Our target was thermonuclease, with this sequence: MKHTLYTYKAIVTSVYDGDTCTVDIDLGLHTWVRGEKIRLSRINAPELRRSERPEGLKSRDFLREQISGKEITIETIKDKKGKYGRYLGEIWIKNEKGKEINVNDLLVKRGFAVYKEY

And we began from this minibinder of 92 residues: SLRIKKMVKEFQKENGKPEDFLDDKRIDQFVSIITTSLDMNAAHDGVVDFVEKEYPDVSDDEYDDVDDFLVDFMSKNSQYLREVFKAVRESQ

Co-folded model of the target and the binder:
Amino acid sequence: MKHTLYTYKAIVTSVYDGDTCTVDIDLGLHTWVRGEKIRLSRINAPELRRSERPEGLKSRDFLREQISGKEITIETIKDKKGKYGRYLGEIWIKNEKGKEINVNDLLVKRGFAVYKEY
Amino acid sequence: SLRIKKMVKEFQKENGKPEDFLDDKRIDQFVSIITTSLDMNAAHDGVVDFVEKEYPDVSDDEYDDVDDFLVDFMSKNSQYLREVFKAVRESQ
């Protein structure tokens, strides 16, 4: 797997829904950004409100199972400003065999999210 | 609990919200969610349930405005809130 600009180790501190989480980002040199809100790039999960809520809860629970409380690799995209300070991100985990898995893609593969058009 | 309420009111000012964006009763309900949560996931779940219950007839934009505000407050204050949650766990 190849990581480009703005790739960091991070700890997932909470998972709000199937496409939004909060991380503590290790910037290196004993420097951390704490409590940073991450929006998973390229995908949409069902909302936790109103008619979408049952599917949204399933998506949230799956994402929590995969990443909550764990160390992950995040590739951040700082191309959107002024939108509540959220970074768009690609999240990578390692499976038991050490293979890197893109969590954004995993959610879609398992039916918990859809790719955004464009 | 009074500290968190003050922090919420300051956050309203910082984000250009009107003073009555959340009335005192709703701020007290939010503070109660925070001060009874075991961790940030539990607090997020409590907030989602709170907004769903208290804002049943508002537009999606209005719903999202409140929800995003509360979640962003929690994100900005995450280090302090973690100590609150730790205290809740230790009081169990």

Let me walk you around the site. The target offered a patch of strands carrying S14, V15, Y16 and K37, helical arginines at R53, R60 and R64, and loops bearing R49, R50, K83 and Y84. The binder met this largely positive surface with its third and fourth helices, both rich in acidic residues. Every structure here, and every gain, loss or tie, was computed rather than measured. Each variant was built on the best design up to that point, which I'll call the template.

Carrying N41→Y, the modelled complex appeared far less stable than the template. On binder helix 3, N41 had rested against target S14 and R64 while hydrogen bonding to S68 and the backbone of V15. With tyrosine, no reliable pose emerged. My inference is that the ring was a poor fit for a spot where a small amide had found polar partners.

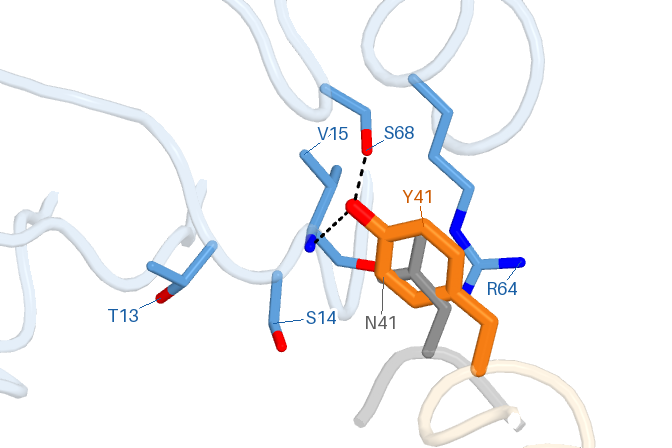
Here is N41→Y, with the old side chain in gray, the new one in orange, and target S14, V15, R64 and S68 in blue. Here and below, any dashes link polar atoms that lie close in one sampled model; the text counts only contacts that most of the models share.

In this binder, V48→I left predicted binding about the same. The valine, also on helix 3, had leaned on target Y16 and L48, whereas isoleucine only grazed target R53. Meanwhile, binder D68 picked up contact with target Y84, which may have compensated. The template stayed.

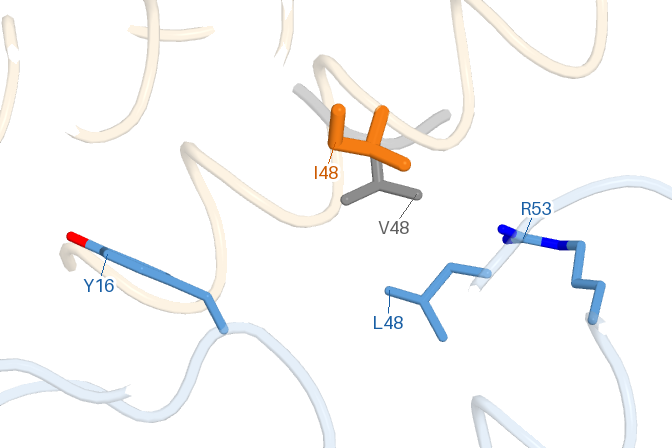
This is V48→I beside target Y16, L48 and R53.

The computed outcome of M40→Y + D67→W for target engagement was a large loss. Binder M40 had touched target S14, and binder D67 had hydrogen bonded to target Y16. The variant could not be placed with confidence. Either ring might have crowded the interface, and we can't separate their effects.

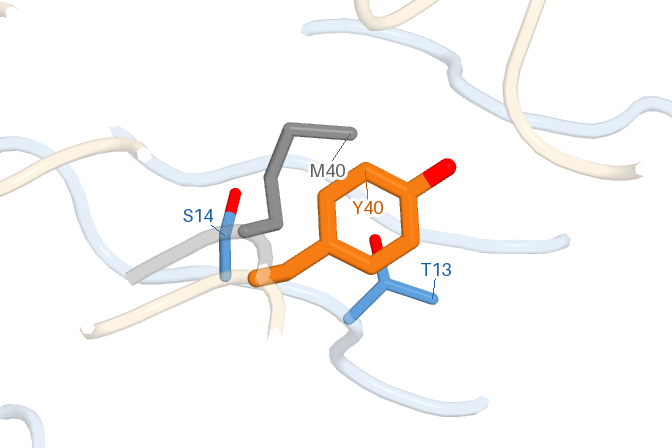
Here we see M40→Y near target T13 and S14.

Incorporating T36→S was predicted to reduce affinity sharply. Neither side chain, on binder helix 2, kept up any contact with the target. Yet binder D72 and R82 lost their salt bridges to target K37 and D24, and binder Q79 left target R34, although the backbone of binder P56 gained a bond to target R49. Perhaps threonine's methyl group had helped position the binder's own helices.

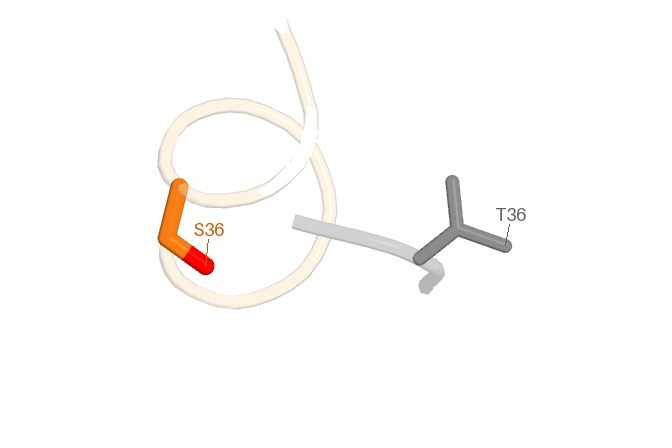
This is T36→S, with the old binder laid onto the new pose and no target residue near enough to draw.

With N41→W + H44→L, the predicted complex looked much less stable than the template. The swaps removed the amide that had bonded to target V15 and S68, along with the ring that had lain against target Y16. No trustworthy pose remained. I suspect the bulky tryptophan, but leucine could have contributed too.

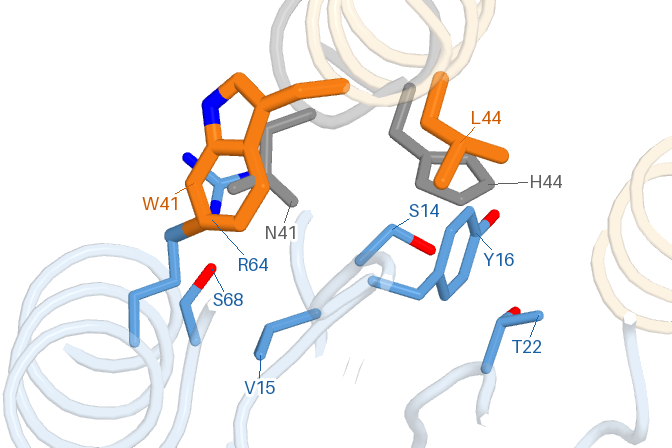
Here is N41→W + H44→L among target S14, V15, Y16, R64 and S68.

In this binder, N41→E + S75→D greatly reduced predicted binding. Binder S75, on helix 4, had hydrogen bonded to the backbone of target G35, so both swaps replaced neutral partners of the target backbone with acids. A carboxylate cannot donate a hydrogen bond, but without a dependable pose, that explanation remained a guess.

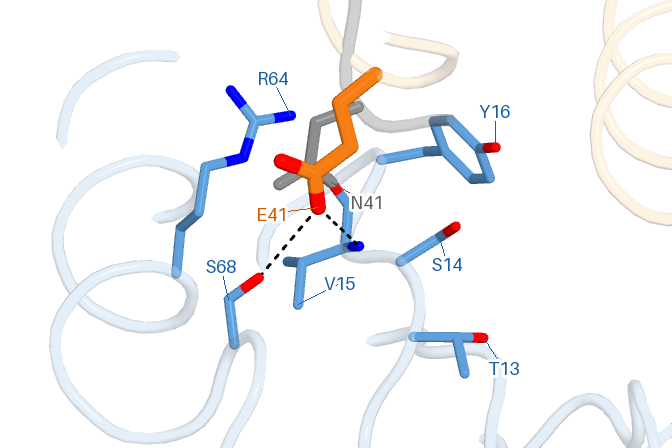
This view shows N41→E with target S14, V15, R64 and S68.

The outcome of N41→S for modelled engagement was a loss, though a less severe one. Serine kept the bond to the backbone of target V15 but gave up target S14, R64 and S68. Binder helix 4 also lost links to target K37, R34 and D24 while gaining contact with Y84. Serine was apparently too short to do asparagine's whole job.

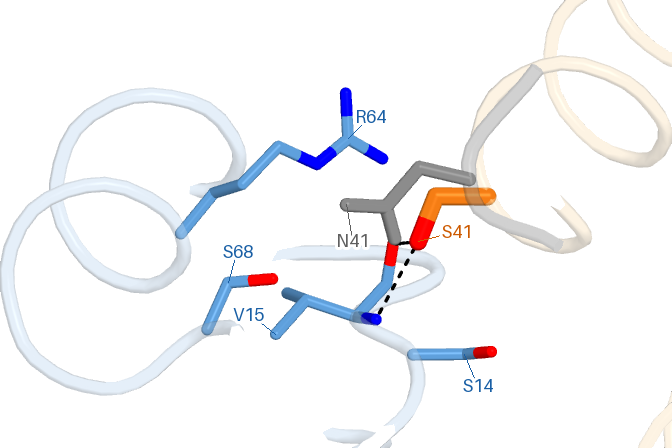
Here is N41→S facing target S14, V15, R64 and S68.

Incorporating N41→E + V71→E was expected to cut affinity heavily. Binder E41 still bonded to target V15 and formed a salt bridge with R64, but lost S68. Binder V71 had nestled against target Y16 and K37; its replacement kept only Y16 and brought negative charge close to target D17. Helix 4 again lost its links to target R34 and D24. Repulsion plausibly played a part, though neither swap was tested alone.

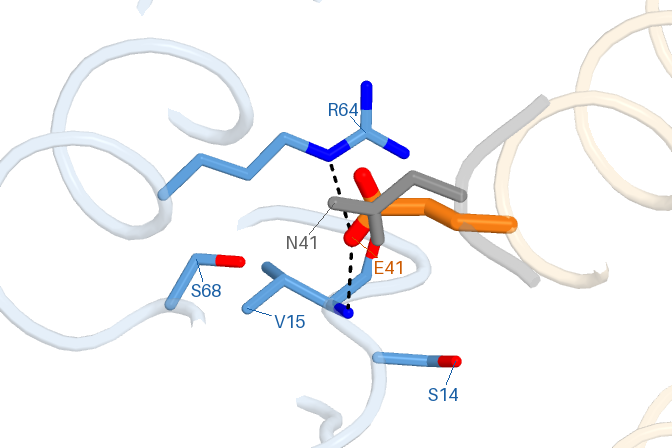
We see this variant's N41→E alongside target S14, V15, R64 and S68.

Carrying D57→E, the computed complex appeared more stable than the template. This binder loop residue only brushed target R50, both before and after, and its charge was unchanged. The contacts did not explain the gain. This variant became the new template.

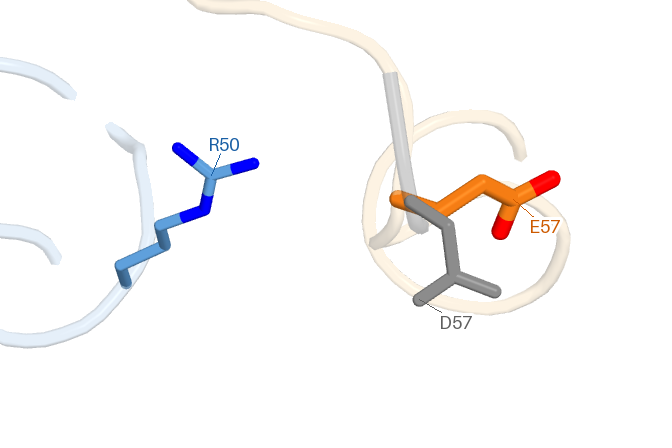
This is D57→E next to target R50.

In that template, V48→A + P56→E boosted predicted binding. Binder V48 had by then lost steady contact with the target, and alanine settled against target Y16, as did binder D67, with a hydrogen bond. Binder E56 kept proline's backbone bond to target R50, while binder E52 and V58 lost polar contacts with that target loop. A better fit around Y16 may have outweighed those losses, or the added acid may have suited the nearby arginines. Both swaps went forward together.

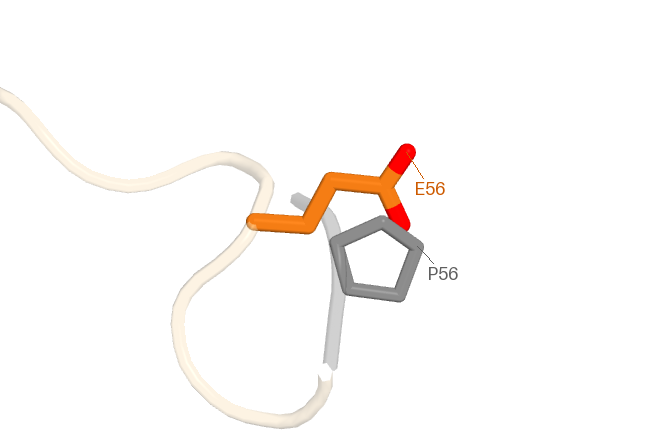
Here is P56→E, with no target residue close enough to draw.

The predicted outcome of D72→S for engagement was an improvement. In the template, this helix 4 aspartate had rested on target Y84, without its original salt bridge to target K37. Serine kept the Y84 contact and added a hydrogen bond to K37. A small, neutral hydroxyl probably sat more comfortably between the ring and the lysine. S72 joined the template.

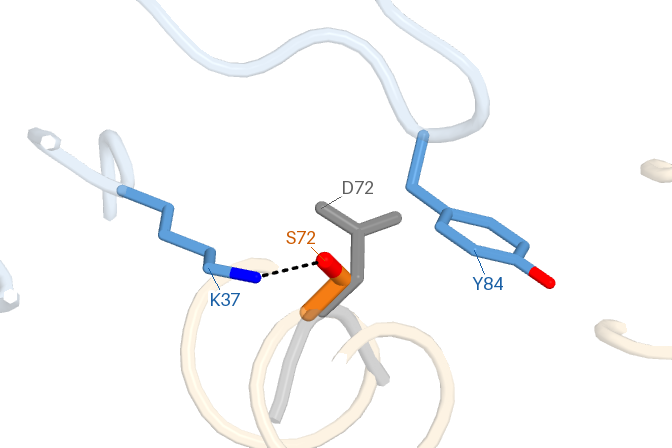
This view shows D72→S with target K37 and Y84.

Incorporating H44→F made no appreciable difference to expected affinity. The binder's histidine had touched target S14 and Y16 and hydrogen bonded to S14. Phenylalanine gave up that bond but extended the packing to target V15, which looked like an even trade. The template kept histidine.

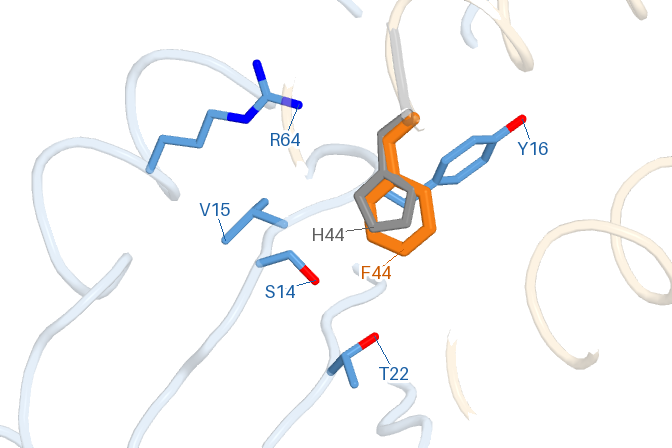
Here we see H44→F near target S14, V15 and Y16.

Carrying D45→E, the modelled complex appeared less stable than the template. On binder helix 3, D45 had formed salt bridges with target R60 and R64. Glutamate touched both but bridged only R64, and the backbone of binder N41 lost its bond to that arginine. New bonds to target R49 and G35 did not make up for it. With the charge unchanged, the extra length was the likely problem.

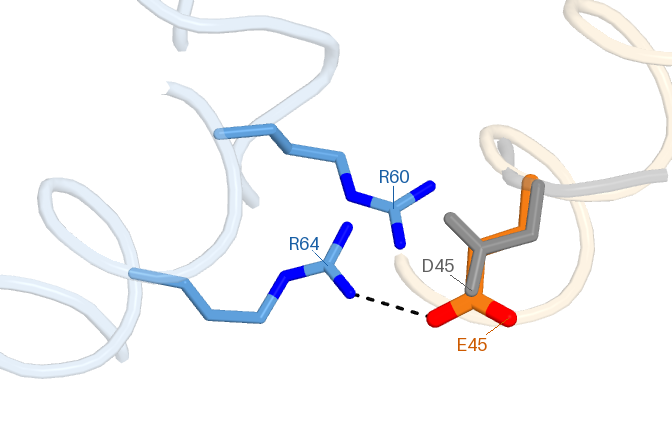
This is D45→E beside target R60 and R64.

In this binder, D65→N reduced predicted binding drastically. On helix 4, D65 had made a salt bridge with target K83 and a hydrogen bond with target Y84. Asparagine was nearly the same size, yet gave no convincing pose. That suggested the negative charge itself mattered here.

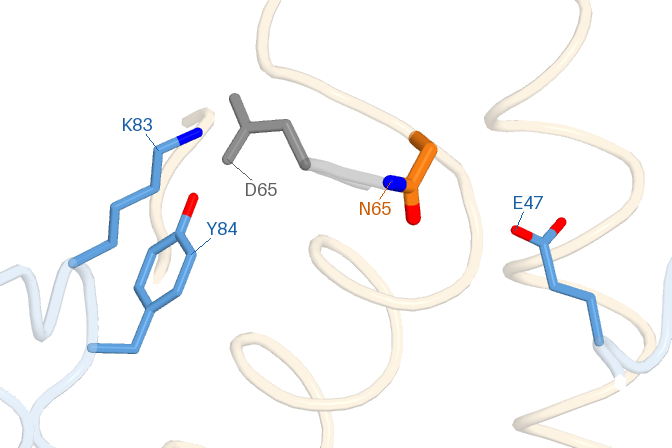
Here is D65→N, laid onto the earlier design's pose, with target E47, K83 and Y84.

The outcome of D45→A for computed engagement was a loss. Alanine could bridge neither target arginine and scarcely reached R60. As with glutamate, binder N41 lost its backbone bond to target R64, and binder H44 its packing against target S14. Taken together, the swaps at position 45 implied a need for both aspartate's charge and its length.

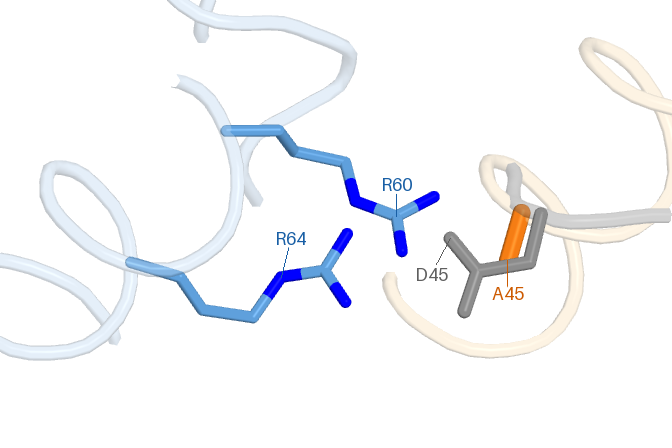
We see D45→A opposite target R60 and R64.

Incorporating N41→Q + S59→W was predicted to lower affinity steeply. Binder N41 had been engaging target S14, V15, R64 and S68, while binder S59, in the loop, had only skimmed target R49. The variant's pose was too uncertain to read. Even a slightly longer amide may have missed asparagine's partners, but tryptophan could also have been responsible.

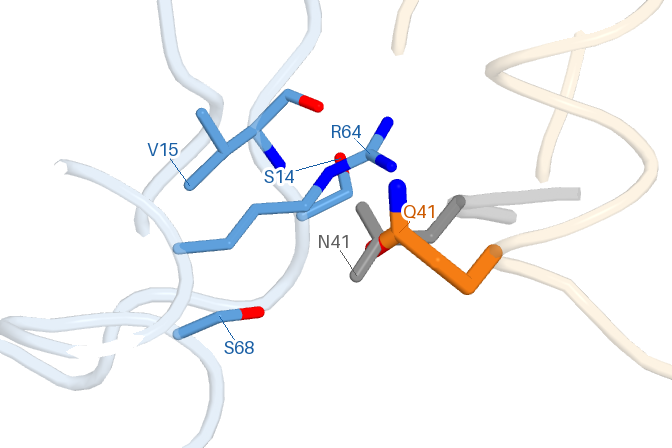
This is N41→Q, laid onto the earlier design's pose, with target S14, V15, R64 and S68.

So the best design carried V48→A + P56→E + D57→E + D72→S. Its interface was modelled with confidence, and it was predicted to bind far better than the starting design. Here is its sequence: SLRIKKMVKEFQKENGKPEDFLDDKRIDQFVSIITTSLDMNAAHDGVADFVEKEYEEVSDDEYDDVDDFLVSFMSKNSQYLREVFKAVRESQ

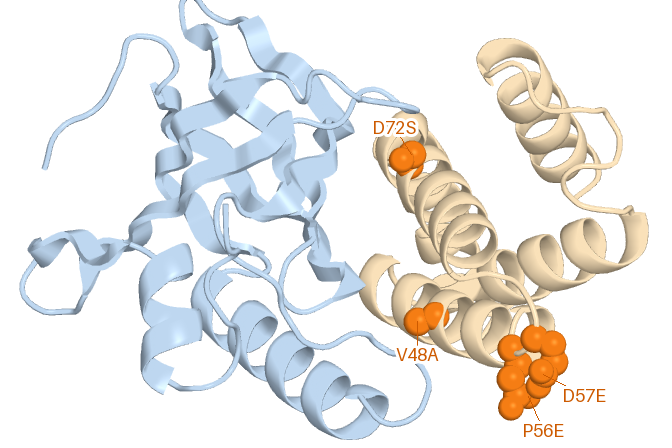
Here is the whole final complex, with the target in pale blue, the binder in pale orange, and side chains that differ from the start as orange spheres.

What, then, did this target want? On binder helix 3, the predictions favored asparagine at 41, bonding to target V15 and S68, and aspartate at 45, bridging target R60 and R64. Position 44 accepted either histidine or phenylalanine against target Y16. Alanine at 48 was favored in combination with glutamate at 56, and glutamate beat aspartate at 57 for no visible reason.

On binder helix 4, the predictions favored an acid at 65 for target K83 and Y84, and a small hydroxyl at 72 for target K37. Binder D67 and V71 completed the packing around target Y16. Binder D49 paired with target R53, and binder D60 with target R49 and R50, though neither acid was ever swapped.

As for what to avoid, every variant that replaced binder N41 fared worse in the predictions, as did those that lengthened or neutralized D45, neutralized D65, or trimmed T36, despite its lack of steady target contact. I would also be wary of an acid at binder position 71, near target D17. Even on this positive surface, the predictions favored negative charge only where its position and reach suited the neighbors.